# Shaping a minibinder for the protease Prp

A lone cysteine sits at one end of a mostly helical patch on Prp, a ribosomal processing cysteine protease from Acholeplasmataceae. That patch is the site for our 84-residue minibinder. Every structure and binding outcome here is a computer prediction, with no assay behind it.

Target sequence: MIKYQVLKKNDSITHVSVNGHALYDRSGKDIVCASVSTAIIVTVNALEALGQNQTIDFVIEEGNFKLDVKNSNDIVNGLLNNLEYTLDELKKQYPKYIKNQKER

Starting binder: SKSEEELLREALIAQKAAVAAAEGGDMEEQVRRVMEEARRYGVSLESVVRNLERTLRQLERRGIHPRAIEELRRLIEELKKEMS

This is the structural model for those sequences.
């Protein structure tokens, strides 16, 4: 199972985490893991390309993604809101394999 | 020079396309969706392809999900055909 969490302050995302493995198929064939990993990587690449290296901190490891927002702005919020939307849509398609860990 | 809004829009179109490619499916439909979104928002296919190529390099560098890498390569190749 993949678990993701999005934390917000004043409608701005401050933290995103994604942890675990979908176990939908074997490693290398697991389209659920591939889609989630691609969504994470494309988001981080866009943040870097748009000059956000100093406004965020992140760690990407196998089965573990964490991102914290140091300084919010429209670019950071736009990209992270899109990541949340993408994860929500993937959860709708693969509800047995992806779970939203609401802010608790 | 491009505004932050234009740069963000280009990135978002590319991000949606990359995730769809990683899921697999009909490549011809994926190409049509990218072209329609680019046209709708006034974004060049060249800009979208540049963003996708950046994503592909990062996927390759991390060496994970070879199917996603191959599907993204295919998408990029097909989009480049539409640029000529």
């Amino acid at each position: 199972m993949i678990k993701y969490q999005v934390l917000k302050k004043n409608d701005s995302i401050t933290h995103v985490s994604v942890n675990g493995h979908a176990l939908y198929d074997r490693s290398g064939k697991d389209i659920v893991c591939a889609s989630v990993s691609t969504a994470i990587i494309v988001t981080v690449n866009a943040l870097e390309a748009l000059g956000q290296n100093q406004t965020i901190d992140f760690v990407i490891e196998e089965g573990n993604f964490k991102l914290d927002v140091k300084n919010s702005n429209d670019i950071v919020n736009g990209l992270l809101n899109n990541l949340e939307y993408t994860l929500d849509e993937l959860k709708k398609q693969y509800p047995k394999y992806i779970k939203n860990q609401k802010e608790r | 020079s491009k505004s932050e809004e234009e740069l963000l829009r280009e990135a978002l179109i590319a991000q949606k396309a990359a995730v769809a490619a990683a899921e697999g499916g009909d490549m011809e439909e994926q190409v049509r969706r990218v072209m329609e979104e680019a046209r709708r928002y006034g974004v060049s296919l060249e800009s979208v392809v540049r963003n996708l190529e950046r994503t592909l390099r990062q996927l390759e560098r991390r060496g994970i999900h070879p199917r996603a890498i191959e599907e993204l390569r295919r998408l990029i190749e097909e989009l480049k055909k539409e640029m000529s």

The binder meets the target mainly through helices 1 and 3 and the loop before helix 4. Each trial mutates the current lead, the best binder so far, and is judged against it.

## Trial 1: A11→F

Q: Is predicted binding lost with A11→F?

A: No, it is preserved. On helix 1, A11 only grazes target A46 and L79, while phenylalanine rests against target A46, A49 and L50. The ring suits this nonpolar surface but brings no clear benefit, so alanine stays.

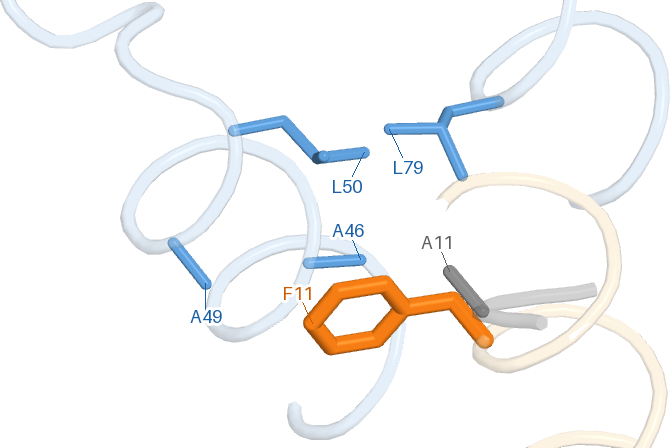
A11→F near target A46, A49, L50 and L79, with the old side chain gray, the new one orange and target residues blue. Only one of the repeated predictions is pictured each time, with dashes for its possible hydrogen bonds; the text follows the consensus of the predictions, so the two can differ.

## Trial 2: L59→F

Q: Can the L59→F variant out-bind the current lead in the model?

A: Yes, it can. Leucine on helix 3 lies against target I41, and phenylalanine keeps that contact while reaching target S37 and T38. The broader ring probably covers more of the target helix, outweighing binder R62's loosened hold on target I41. F59 is carried forward.

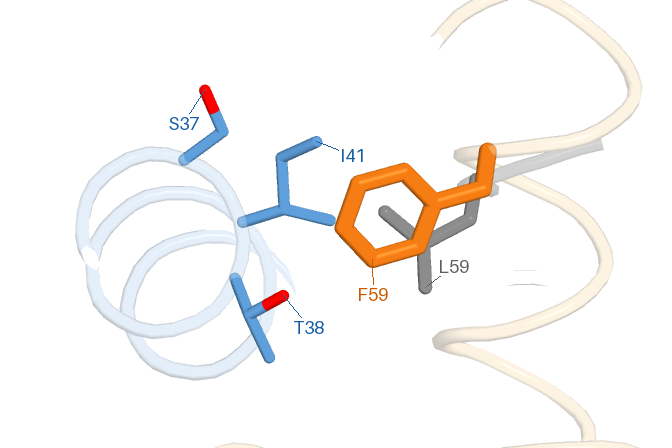
L59→F with target S37, T38 and I41.

## Trial 3: L12→E + V48→I + R67→D

Q: Does L12→E + V48→I + R67→D improve or worsen predicted binding?

A: It worsens it. On helix 1, L12 leans on target N82, but glutamate only brushes target G78 and N82. Position 48, on helix 3, has no lasting target contact either way. On helix 4, aspartate gives up R67's contact with target G28. This trial alone cannot apportion the blame, and none of the mutations is kept.

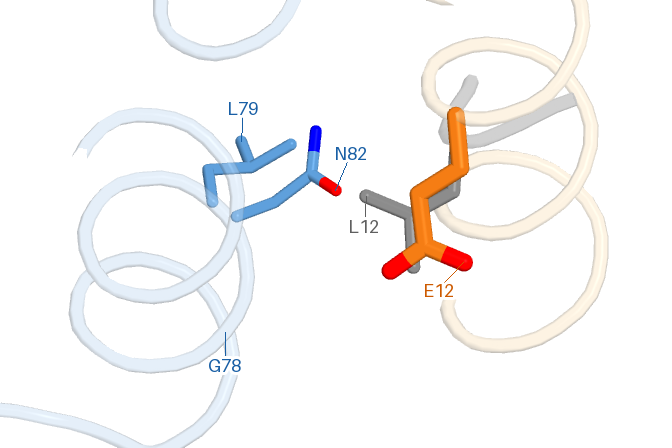
L12→E beside target G78, L79 and N82.

## Trial 4: L12→E

Q: Would L12→E by itself leave predicted binding unaffected?

A: No, it would drop. Glutamate still meets target N82, but other helix 1 contacts rearrange. Binder Q15 moves its backbone hydrogen bond from target V42 to A39, V19 leaves target T86, and E23 trades target L90 for I31. Putting a charge in leucine's place may unsettle the helix, and L12 remains.

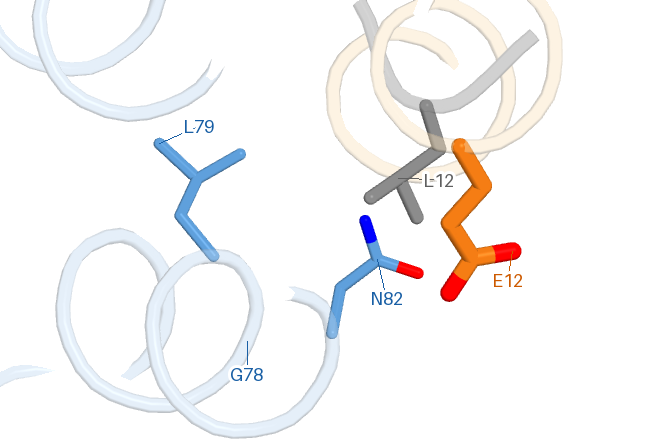
L12→E with target G78, L79 and N82.

## Trial 5: R67→F

Q: After R67→F, how well is the binder expected to bind?

A: Probably about as well as before. Arginine touches target G28, whereas phenylalanine lies along target D30, I31 and A34. Meanwhile, binder H65 stops pressing against target S37. The gain and the loss may cancel, and R67 is retained.

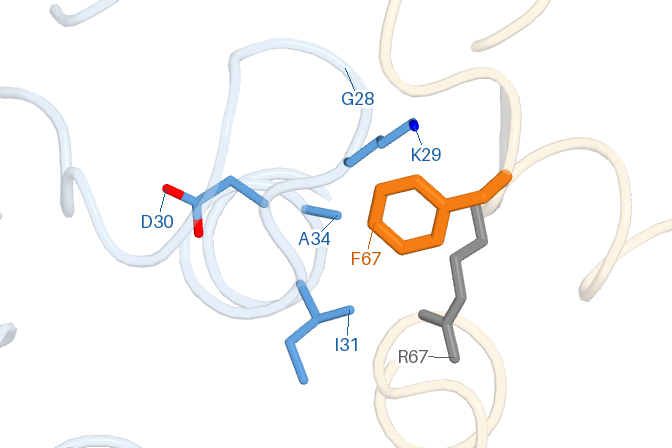
R67→F near target G28, D30, I31 and A34.

## Trial 6: R62→V

Q: Does R62→V cost predicted binding?

A: Yes, it declines. R62, on helix 3, makes light contact with target I41 and I60. Valine reaches neither and only skims target Y24, while binder H65 loses its packing against target S37. Arginine's long side chain may be a useful cover here, though such faint contacts explain little. R62 stays.

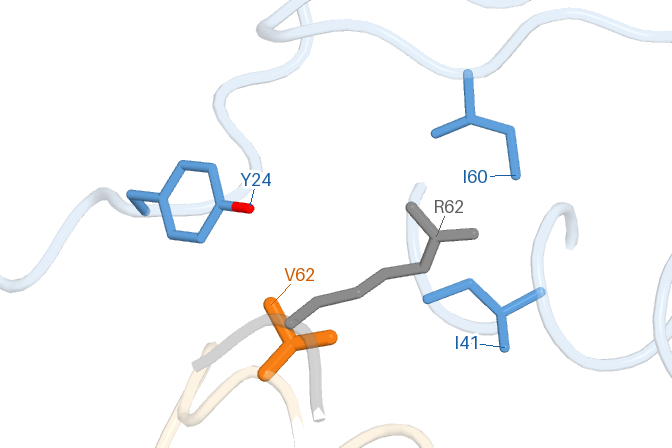
R62→V with target Y24, I41 and I60.

## Trial 7: L8→I + Q15→N + N51→L

Q: Can L8→I + Q15→N + N51→L beat the current lead's predicted binding?

A: Yes, it can. On helix 1, position 8 switches from target L79 to the equally hydrophobic I75. The shorter N15 drops glutamine's hydrogen bond to target N82 but still nestles against target V42 and bonds to its backbone. On helix 3, L51 lightly touches target N45 and A49, where asparagine had no stable partner.

Binder R54 and T55 also gain hydrogen bonds to target N45, although binder E4 now sits near the like-charged target D74. The gain belongs to the set as a whole, which becomes the current lead.

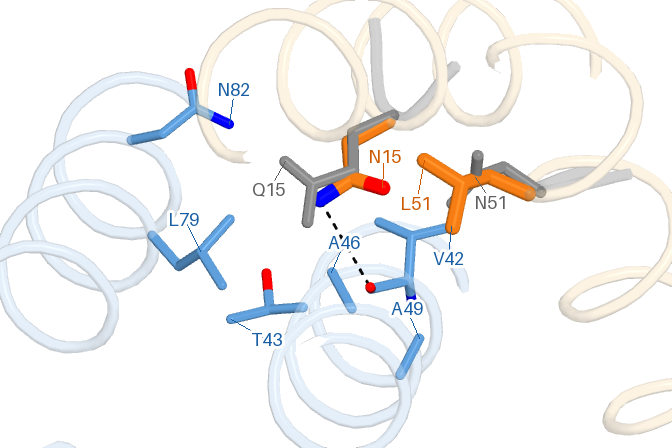
Q15→N and N51→L among target V42, T43, A46, A49, L79 and N82.

## Trial 8: A11→M

Q: Is A11→M predicted to help or harm binding?

A: It harms it badly. Methionine turns alanine's glancing contacts with target A46 and L50 into firm ones, but binder R54 loses its hydrogen bond to target N45 and binder I64 leaves target Y24. Size alone is a poor explanation, since an earlier lead tolerated phenylalanine. The contacts leave the difference unexplained, and A11 is kept.

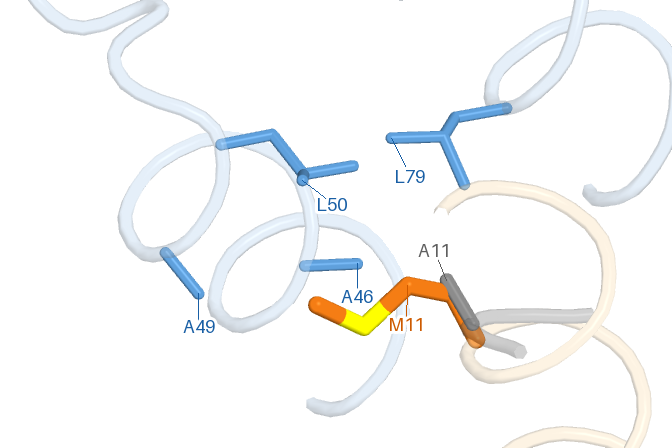
A11→M with target A46, A49, L50 and L79.

## Trial 9: L7→T + R62→E + P66→E

Q: Is it true that L7→T + R62→E + P66→E leaves modelled binding unchanged?

A: No, it falls sharply. On helix 1, T7 still meets target L50, though with less nonpolar surface than leucine offers. E62 gives up arginine's contact with target I60 and barely reaches target I41. On helix 4, E66 loses proline's faint contact with target D25.

Binder R54 gains a salt bridge to target E48, but both it and binder T55 lose their hydrogen bonds to target N45. No single culprit can be named, and the set is discarded.

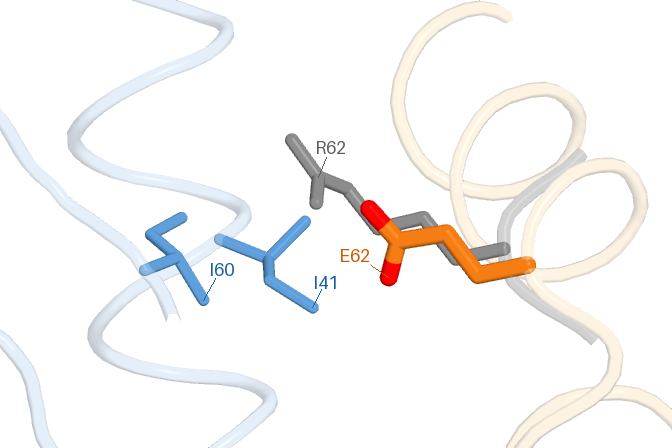
R62→E beside target I41 and I60.

## Trial 10: A22→Y

Q: How does predicted binding fare after A22→Y?

A: Probably far less well than before. A22, on helix 1, fits against target T38. Tyrosine hydrogen-bonds to that threonine and spreads over target I31, A34 and S35, but the whole binder shifts. Its I8, L12 and V19 leave target I75, N82 and T38, respectively. The ring seems too large for the original fit, so alanine stays.

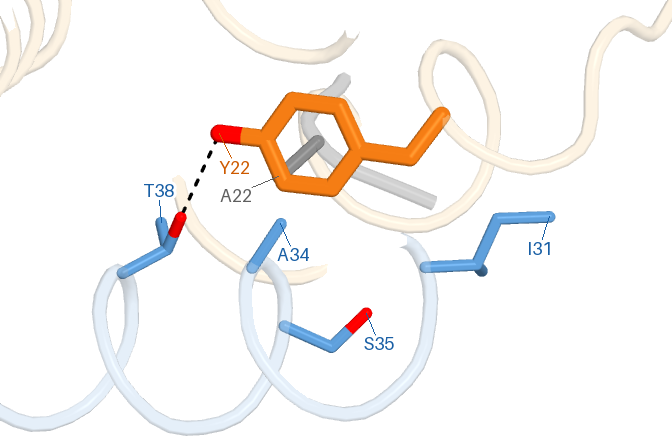
A22→Y with target I31, A34, S35 and T38.

## Trial 11: N15→Q

Q: Is binding lost in the model with N15→Q?

A: Yes, it declines steeply. Glutamine touches target A39 and V42 and hydrogen-bonds to target N82 and T86, but lacks asparagine's bond to the V42 backbone. Binder V19 and A22 lose their packing on target T86 and T38, and R54 its bond to target N45.

This reversal isolates one mutation from trial 7 and shows that the current lead depends on N15, which stays. Its shorter reach may let helix 1 sit more snugly.

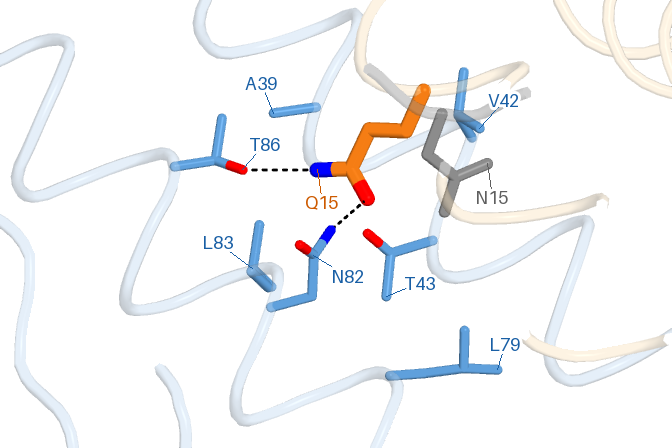
N15→Q among target A39, V42, N82 and T86.

## Trial 12: A18→S

Q: Is the A18→S variant expected to out-bind the current lead?

A: No, it falls short. Both side chains sit on helix 1 in light contact with target T38 and V42, so the contacts offer no explanation. Serine's hydroxyl may lack a partner, or its lower helix propensity may matter. A18 remains.

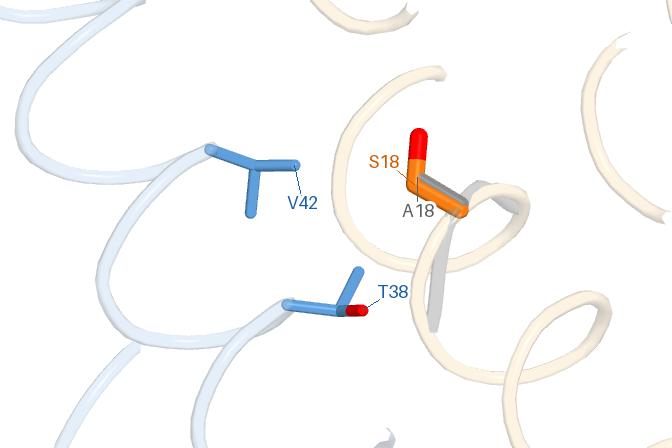
A18→S next to target T38 and V42.

## Trial 13: I8→H

Q: Does I8→H strengthen or weaken predicted binding?

A: It weakens it greatly. Histidine leaves isoleucine's partner, target I75, for target G78 and L79, and hydrogen-bonds to the L79 backbone. Elsewhere, the bonds from binder E23 to target Y94 and from binder R54 to target N45 disappear. A polar ring probably suits this greasy spot less than leucine or isoleucine does, and I8 is retained.

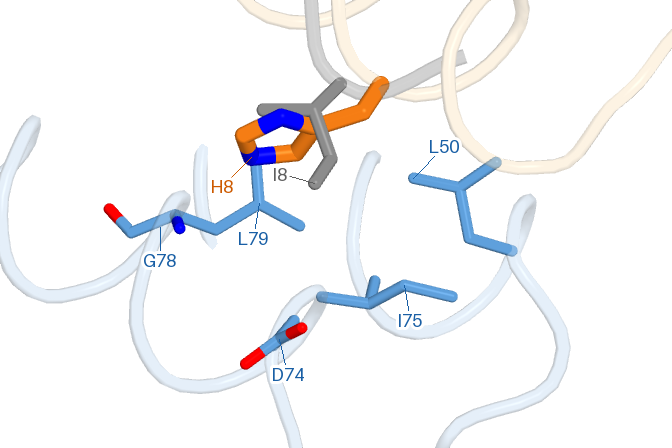
I8→H with target I75, G78 and L79.

## Trial 14: E23→L

Q: Would E23→L leave computed binding unaffected?

A: No, it would rise. On helix 1, glutamate rests on target L90 and hydrogen-bonds to target Y94. Leucine gives up the bond and tucks against target S35, L90 and Y94. Nonpolar contact, with no charge to shield from water, appears to be worth more, even though binder I64 lets go of target Y24. L23 joins the current lead.

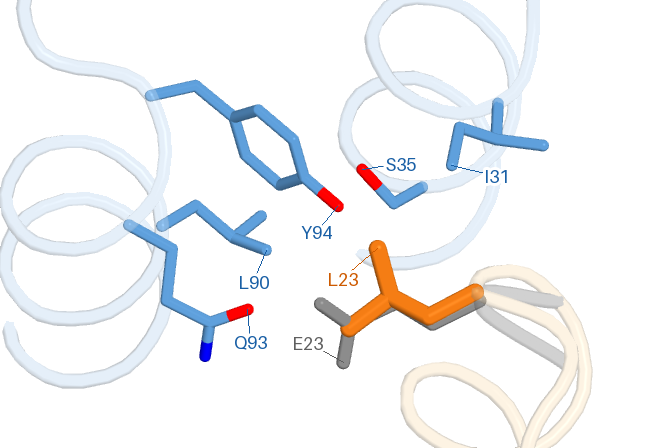
E23→L among target S35, L90 and Y94.

## Trial 15: Q58→D

Q: After Q58→D, how well does the binder bind in the model?

A: Probably about as well as before. From helix 3, glutamine hydrogen-bonds to target N45 and E48, while the shorter aspartate only rests on target I41. The bonds from binder N15 to the target V42 backbone and from binder R54 to target N45 also vanish. The tie is a caution against treating any of these bonds as essential. Q58 stays.

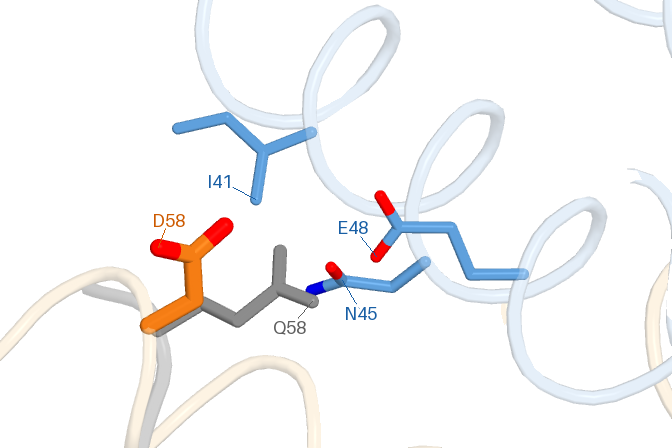
Q58→D with target I41, N45 and E48.

## Trial 16: E4→D + L12→E + R67→D

Q: Is predicted binding lost with E4→D + L12→E + R67→D?

A: Yes, it declines. On helix 1, D4 touches target I75 as glutamate did and keeps a negative charge near target D74. E12 still meets target N82, and position 67 swaps a faint contact with target I31 for faint ones with G28 and K29.

Binder L23 slips off target L90, and binder N15 and R54 lose their bonds to target V42 and N45. L12→E is a suspect after trial 4, but its share is not isolated here. The set is dropped.

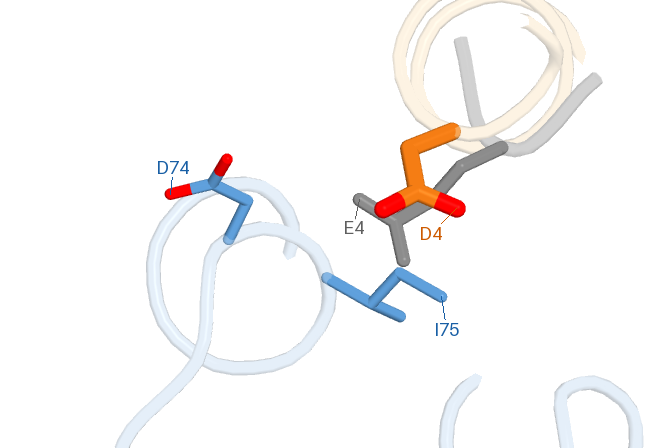
E4→D beside target D74 and I75.

## Trial 17: L12→E

Q: Can L12→E alone give better predicted binding than the current lead?

A: No, it falls short. Glutamate keeps leucine's contact with target N82, but binder N15 loses its bond to the target V42 backbone, V19 leaves target T86, and A22 slides from target T38 to A34. The echo of trial 4 suggests that leucine helps seat helix 1, and it is kept.

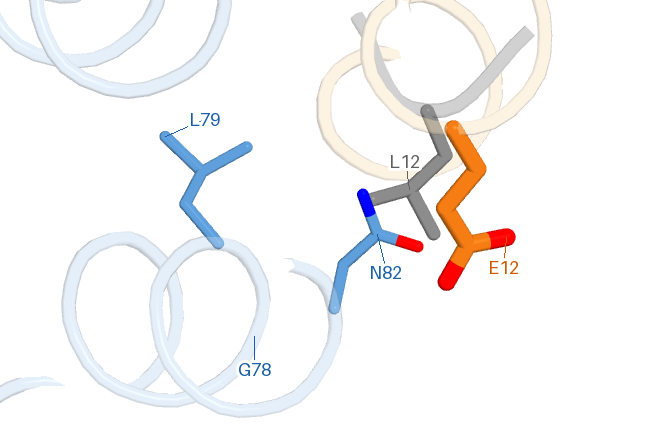
L12→E near target G78, L79 and N82.

## What Prp wants from a binder

The best design comes from trial 14 and carries L8→I + Q15→N + E23→L + N51→L + L59→F. It is predicted to bind far better than the starting binder, with a confidently modelled interface.

Final binder: SKSEEELIREALIANKAAVAAALGGDMEEQVRRVMEEARRYGVSLESVVRLLERTLRQFERRGIHPRAIEELRRLIEELKKEMS

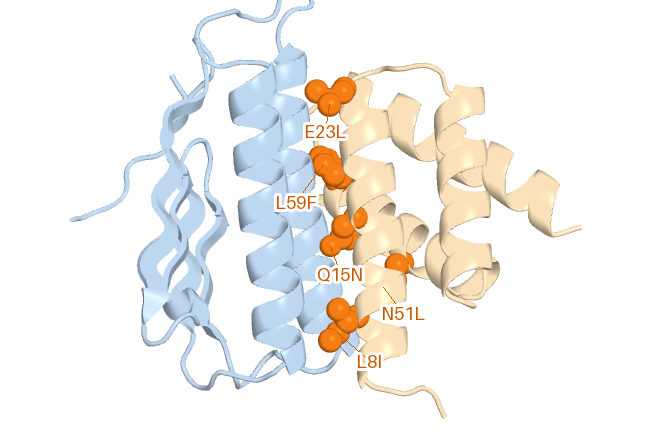
The final complex, with the target pale blue, the binder pale orange and side chains that differ from the start shown as orange spheres.

The predictions favor a mostly hydrophobic face on binder helix 1: I8 against target I75, L12 against target N82, and L23 against target S35, L90 and Y94. Binder L7 and V19 complete that face, though neither is tested alone. In the middle, the preference is for short side chains, with N15 at target V42 and alanines at 18 and 22 near target T38.

On helix 3, the predictions favor an aromatic F59 over target T38 and I41, and the long R62 beside target I60. Binder R54, T55 and Q58 offer hydrogen bonds to target N45, though position 58 tolerates aspartate. Binder H65, never mutated, lies against target C33, A34 and S37.

The changes to avoid, by these predictions, are histidine at binder position 8, methionine at 11, glutamate at 12, a return to glutamine at 15, serine at 18, tyrosine at 22 and valine at 62. Extra contacts alone are a poor guide: phenylalanine at 11 or 67 brings no predicted gain, and the new hydrogen bonds from H8, Q15 and Y22 all come with much weaker predicted binding.